Mutating a minibinder against RecX

The target was regulatory protein RecX from the Microgenomates group, possibly a single domain of it.

Target sequence: MNSTHELLLVDAYRLLSRRPQSEKELRTKFQQYGYKKKIEDLLDNINYVVEQLKKEEYIDDKKFADWYVSQRQDFRPRSKRRLTVELTQKGISDEIIEIALEGYNEELVLKKLIEKKKEGYSTEELINYLLGQGFPYDLIKTVL

Starting binder: NSEQAERLIRILERLFKEFRRVAKRFEESKKKSGKPNKELEERLKETLKAILEAMIELIKDMKQ

Structure prediction before any mutation:
Amino acid sequence: MNSTHELLLVDAYRLLSRRPQSEKELRTKFQQYGYKKKIEDLLDNINYVVEQLKKEEYIDDKKFADWYVSQRQDFRPRSKRRLTVELTQKGISDEIIEIALEGYNEELVLKKLIEKKKEGYSTEELINYLLGQGFPYDLIKTVL
Amino acid sequence: NSEQAERLIRILERLFKEFRRVAKRFEESKKKSGKPNKELEERLKETLKAILEAMIELIKDMKQ
Repeated sequence: MNSTHELLLVDAYRLLSRRPQSEKELRTKFQQYGYKKKIEDLLDNINYVVEQLKKEEYIDDKKFADWYVSQRQDFRPRSKRRLTVELTQKGISDEIIEIALEGYNEELVLKKLIEKKKEGYSTEELINYLLGQGFPYDLIKTVL
Repeated sequence: NSEQAERLIRILERLFKEFRRVAKRFEESKKKSGKPNKELEERLKETLKAILEAMIELIKDMKQ
């Protein structure tokens, strides 16, 4: 392992100590860091380090997606559609997203969001808001 | 939680290994040249900062 790999690894460990990272997130941060440090053969060095981090299980997009969904269910209620968009932006594959959402209780999440918002909205306004958040109309009708 | 704590401990082990490696190079370089290598010194500082950040996260996790 050369000194360029060691620089990238120390930065990755710093980022990973705060929260999980997706592979795409780390690659993006390595591009920014490596450009700033003027690292030669940057793509090859990034590929090597990312593969080592995956091999040693410091990054895992399946675990990232599970963590991400869990955080949003408990603290920031989200529809499945919105979670899918957010995870796609993080570089998570459709297959992993589908698996991560298998146990997601969207009805319960919807009920929690309705309770928080209902005092400030008419029924029509609330339906439009929930549709805008990506909740399916049939589910909204079931809960309201 | 224990999974997060185990993850942070593994990260700390890697960072301490890196710190030891760079510290050895720093001392060997100083011995040969008679002066501190500024690049190696900066790497020591960066690695130490990463260690401190990971320790703070571990302490936060233990309070959960």

All structures, and all judgments of whether binding rose, fell or held, were computed rather than measured.

The first candidate changed L to Y at binder position 8 and E to D at 53. L8 had rested against target S17, and E53 against target R14. Versus the parent sequence (the best design so far, here the starting one), it was predicted to be a far weaker binder. No reliable bound structure emerged, so contacts could not explain why. Both mutations were dropped.

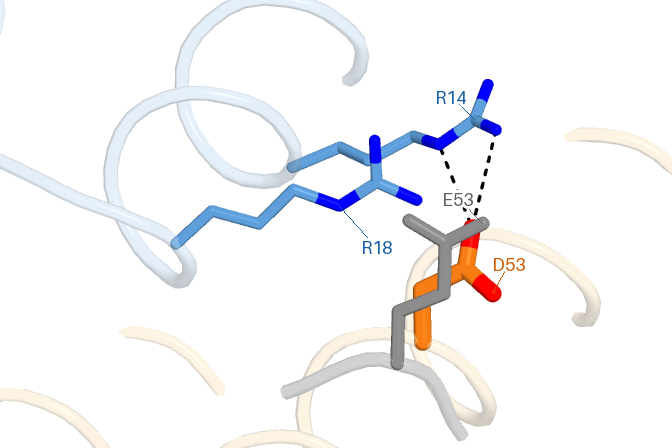
E to D at position 53 near target R14 and R18, with the old side chain gray, the new one orange and target residues blue. The close-ups each come from a single predicted structure, whose polar contacts are dashed; some don't hold up in repeat predictions, and the text doesn't count them.

Next came I to L at position 11 and R to Y at 43. I11 had nestled among target Y13, L16, S17 and Y58, while R43 had salt-bridged target E6 and touched target L7. Placed in the parent sequence, the pair shifted predicted binding unfavorably and was discarded. L11 kept the same neighbors, and Y43 lay against target E6, L7 and V10. Either the lost salt bridge or leucine's different shape may have been responsible.

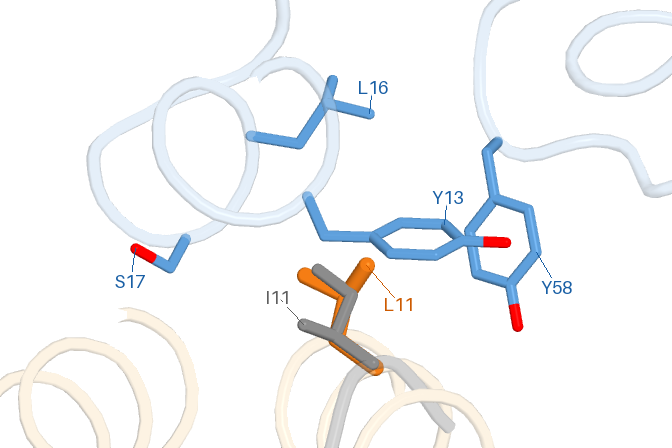
I to L at position 11, with target Y13, L16, S17 and Y58.

E to Q at position 53 neutralized the side chain beside target R14. The computed outcome was a wash, and the parent sequence stayed. Q53 hydrogen-bonded to target S17 and the target R14 backbone and touched target R18, while binder R14 lost its hydrogen bond to target Y58. The new polar contacts perhaps offset the missing charge.

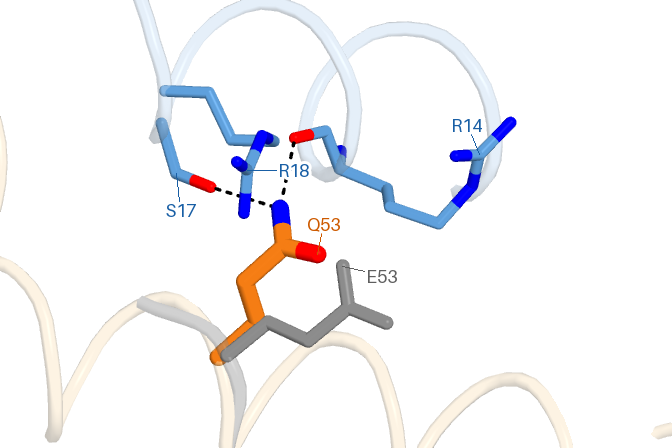
E to Q at position 53, with target R14, S17 and R18.

Another candidate combined L to F at position 8, beside target S17, with R to Y at 10. R10 had touched target Y58 and hydrogen-bonded to the target E56 backbone. The variant was predicted to perform far worse than the parent sequence and was set aside. Its placement on the target was too uncertain to reveal a cause.

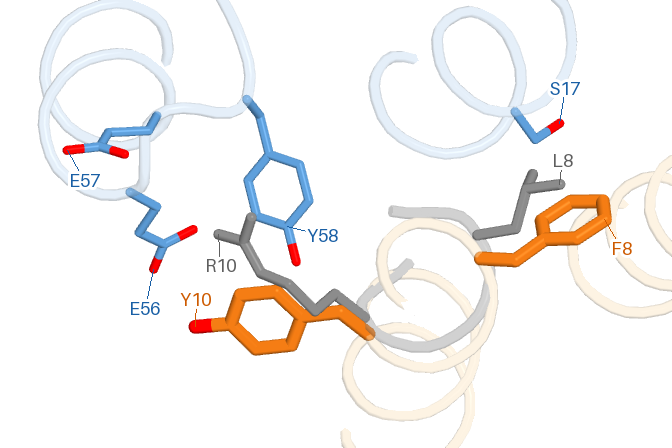
R to Y at position 10 and L to F at 8, with target S17, E56, E57 and Y58.

L to Y at position 8, the contact with target S17, returned alongside E to D at 18, where glutamate had touched target E6 and V10. The prediction flagged a possible large affinity loss, and neither was kept. Again there was no dependable complex. Every candidate with an aromatic residue at 8 had fared badly, suggesting limited room there, though each carried a second mutation.

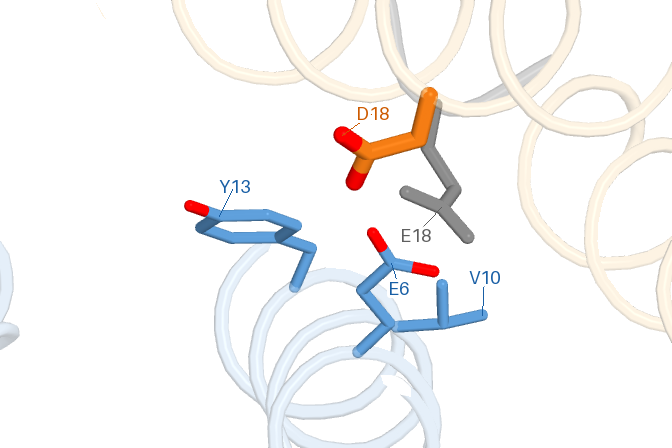
E to D at position 18, with target E6, V10 and Y13.

R to I at position 25 came with E to D at 57. R25 had formed a salt bridge with target E6, and E57 had leaned on target R18. Modelling made this a much weaker binder than the parent sequence, which stood. No trustworthy contacts were available, so blaming the lost charge or the shorter acid would be guesswork.

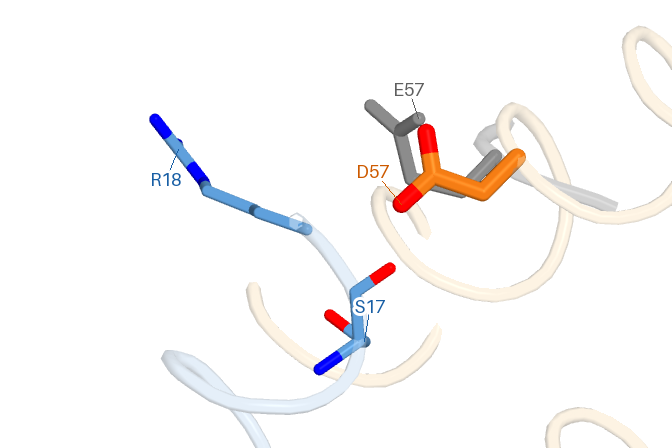
E to D at position 57, with target S17 and R18.

The next candidate changed Q to W at position 4 and K to S at 49. Q4 had only grazed target S17, and K49 had no consistent partner. Together they shifted predicted binding favorably, and this became the parent sequence. W4 spread across target S17, R18, R19 and P20. Target R14 gained hydrogen bonds from binder S49 and the binder E46 backbone, plus a salt bridge from binder E53. Either the surface covered by tryptophan or these polar contacts could have helped.

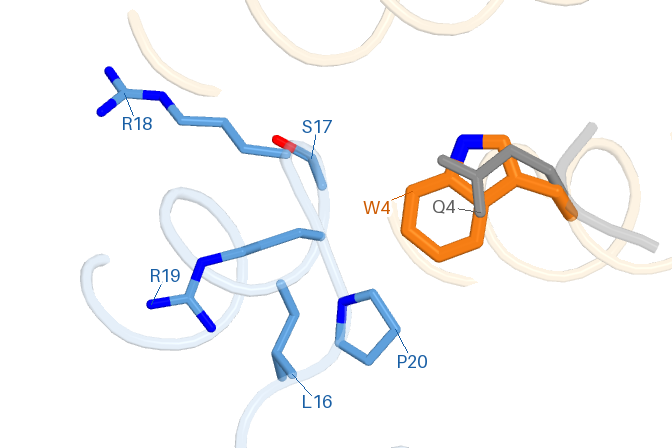
Q to W at position 4, with target L16 through P20.

R to K at position 14 was paired with S to Q at 49. Binder R14 had touched target Y13 and salt-bridged target E56, while S49 had hydrogen-bonded to target R14. The modelled result was a wash, so neither was adopted. K14 preserved both contacts, suggesting that either positive side chain could serve. The hydrogen bonds from binder positions 46 and 49 disappeared, apparently at little cost.

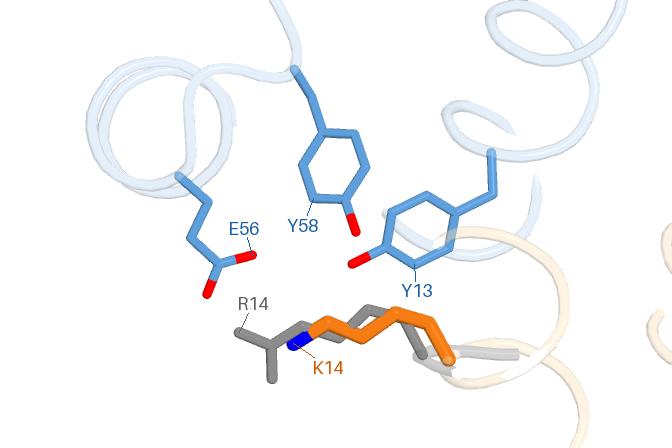
R to K at position 14, with target Y13, E56 and Y58.

Then came R to F at position 7 and A to V at 50. R7 had touched target L16 and hydrogen-bonded to the backbones of target L16 and Y58, and A50 had touched target R14. This candidate was predicted to outperform the parent sequence and replaced it. F7 lay against target L16 and Y58, and V50 reached target V10, Y13 and R14. Added nonpolar contact at either site probably outweighed the hydrogen bonds lost from binder positions 7, 46 and 49.

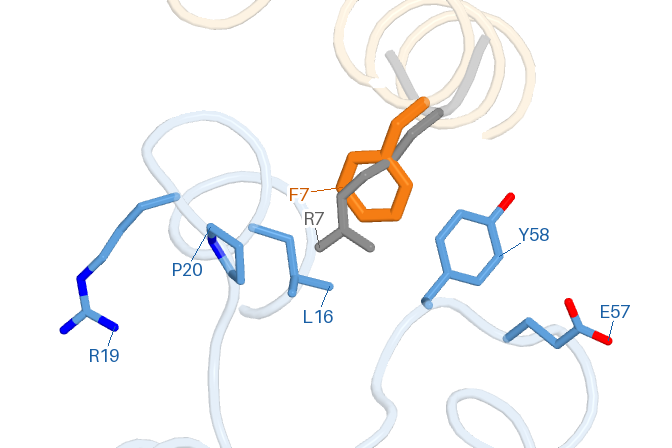
R to F at position 7, with target L16, R19, P20, E57 and Y58.

F to Y at position 7 and R to H at 10 altered two neighbors of target Y58, which had also contacted target L16 and E56 respectively. The calculation flagged a possible large drop in affinity, and both were rejected. Each new residue hydrogen-bonded with target Y58, but the bond to the target E56 backbone vanished. Histidine's shorter reach or the cost of burying tyrosine's hydroxyl may explain the result.

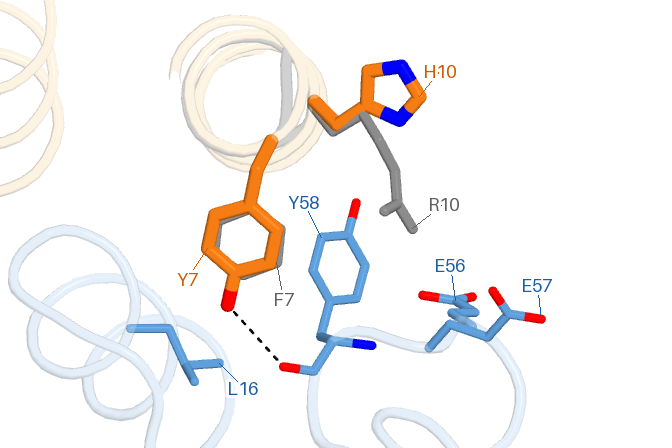
F to Y at position 7 and R to H at 10, with target L16, E56, E57 and Y58.

E to I at position 18 replaced an acid that had touched target V10 and the likewise negative target E6. The variant was predicted to be the stronger binder and became the parent sequence. I18 kept both contacts and added target Y13. It probably helped by removing charge repulsion and offering a nonpolar surface to the valine and tyrosine.

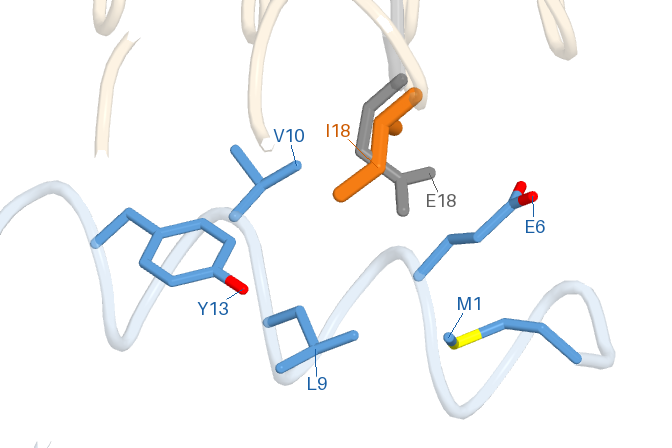
E to I at position 18, with target M1, E6, L9, V10 and Y13.

R to A at position 21 shortened a residue that had salt-bridged target E6. It left computed binding where it was and was not carried forward. A21 hardly reached that glutamate. The bridge may have been redundant, since binder R25 and R43 could pair with the same acid.

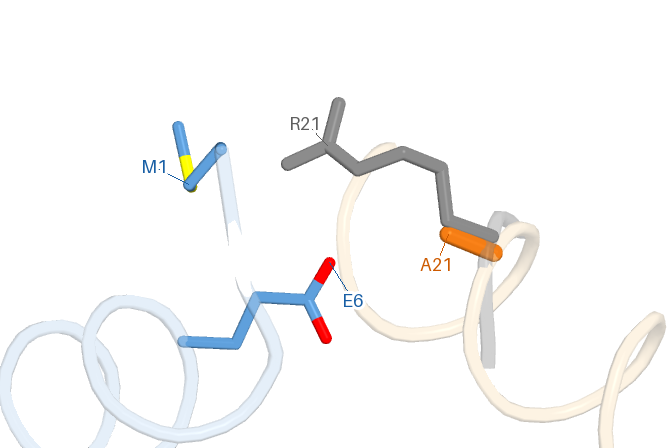
R to A at position 21, with target M1 and E6.

I to F at position 11 was tried with E to K at 57. I11 had sat among target Y13, L16, S17 and Y58, and E57 had salt-bridged target R18. Compared with the parent sequence, the predicted outcome was a large loss, and both were dropped. F11 kept its neighbors, but binder F7 lost target L16, and K57 only brushed target S17 and R18. Crowding by the ring and repulsion between lysine and arginine were both plausible causes.

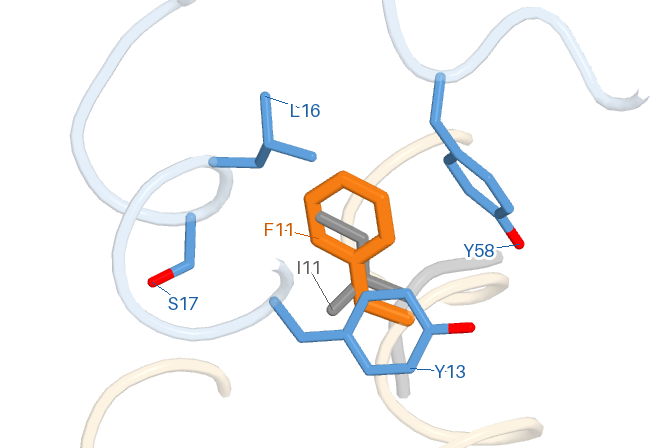
I to F at position 11, with target Y13, L16, S17 and Y58.

R to L at position 21 and E to H at 53 replaced salt-bridge partners of target E6 and R14 respectively. In the model, this candidate performed on par with the parent sequence, which was retained. L21 merely skimmed target E6, as H53 did target R18, suggesting that neither bridge was essential.

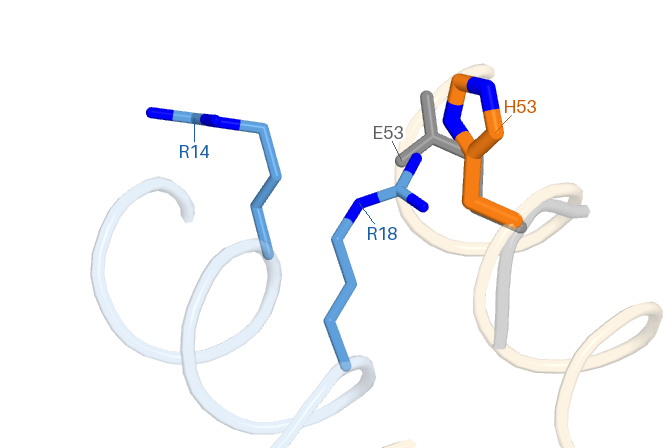
E to H at position 53, with target R14 and R18.

R to L at position 14 changed a residue that had lain against target Y13 and Y58 and salt-bridged target E56. The prediction flagged a possible severe affinity loss, so arginine stayed. L14 still touched both tyrosines, but the bridge was gone. Binder R10 also lost its bond to target E56, and binder I11 lost target L16 and S17. Since lysine had been tolerated, positive charge here probably anchored this stretch of helix.

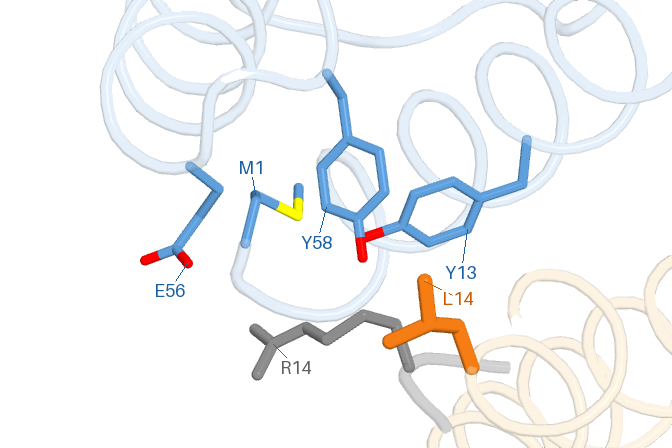
R to L at position 14, with target M1, Y13, E56 and Y58.

W to Q at position 4 came with R to K at 10. W4 had covered target S17, R18 and R19, while R10 had contacted target Y58 and the target E56 backbone. The variant was predicted to bind about as well as the parent sequence and was not adopted. K10 kept both contacts, whereas Q4 only grazed target S17. Tryptophan may have mattered less than its footprint suggested, or lysine may have compensated.

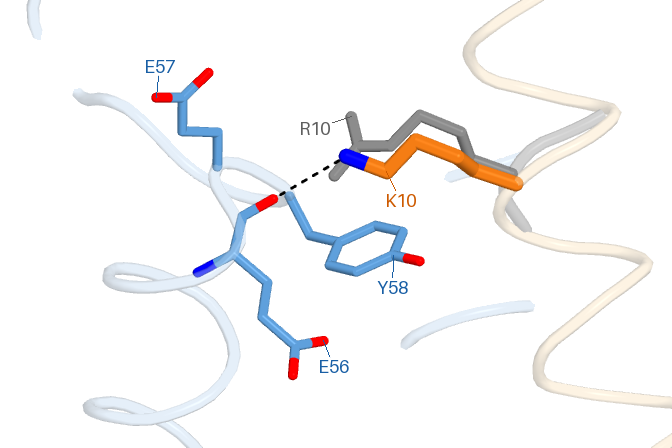
R to K at position 10, with target E56, E57 and Y58.

The best design carried Q to W at position 4, R to F at 7, E to I at 18, K to S at 49 and A to V at 50. It was predicted to bind far better than the start, with a confidently modelled interface.

Final sequence: NSEWAEFLIRILERLFKIFRRVAKRFEESKKKSGKPNKELEERLKETLSVILEAMIELIKDMKQ

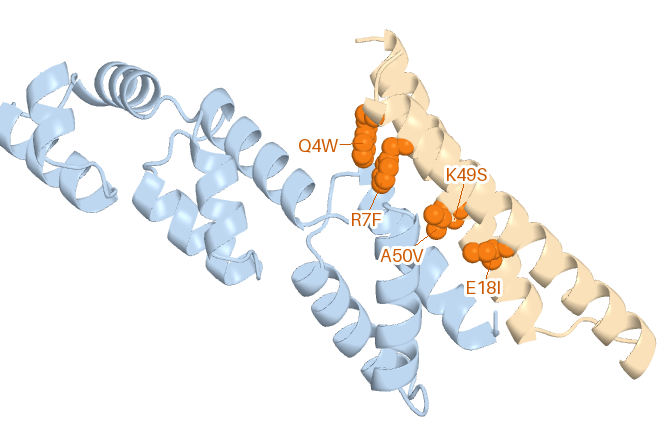
The final complex, with the target pale blue, the binder pale orange and side chains that differ from the start as orange spheres.

Overall, the predictions favored a nonpolar face on the binder's first helix, with F7, L8, I11, L15 and I18 covering target V10, Y13, L16, S17 and Y58. Beside it, they favored long positive side chains at binder positions 10 and 14, reaching the backbone and side chain of target E56 respectively. Binder W4 and V50 extended the contact, though neither they nor F7 were tested alone. The best design also kept binder R25 and R43 against target E6 and binder E57 against target R18, while positions 21, 49 and 53 tolerated some substitutions.

The clearest things to avoid in the binder were an acid at 18 and loss of the positive charge at 14. On the weaker evidence of paired mutations, the predictions also disfavored rings at 8, 10, 11 or 43, tyrosine at 7, and the replacements tried at 25 and 57.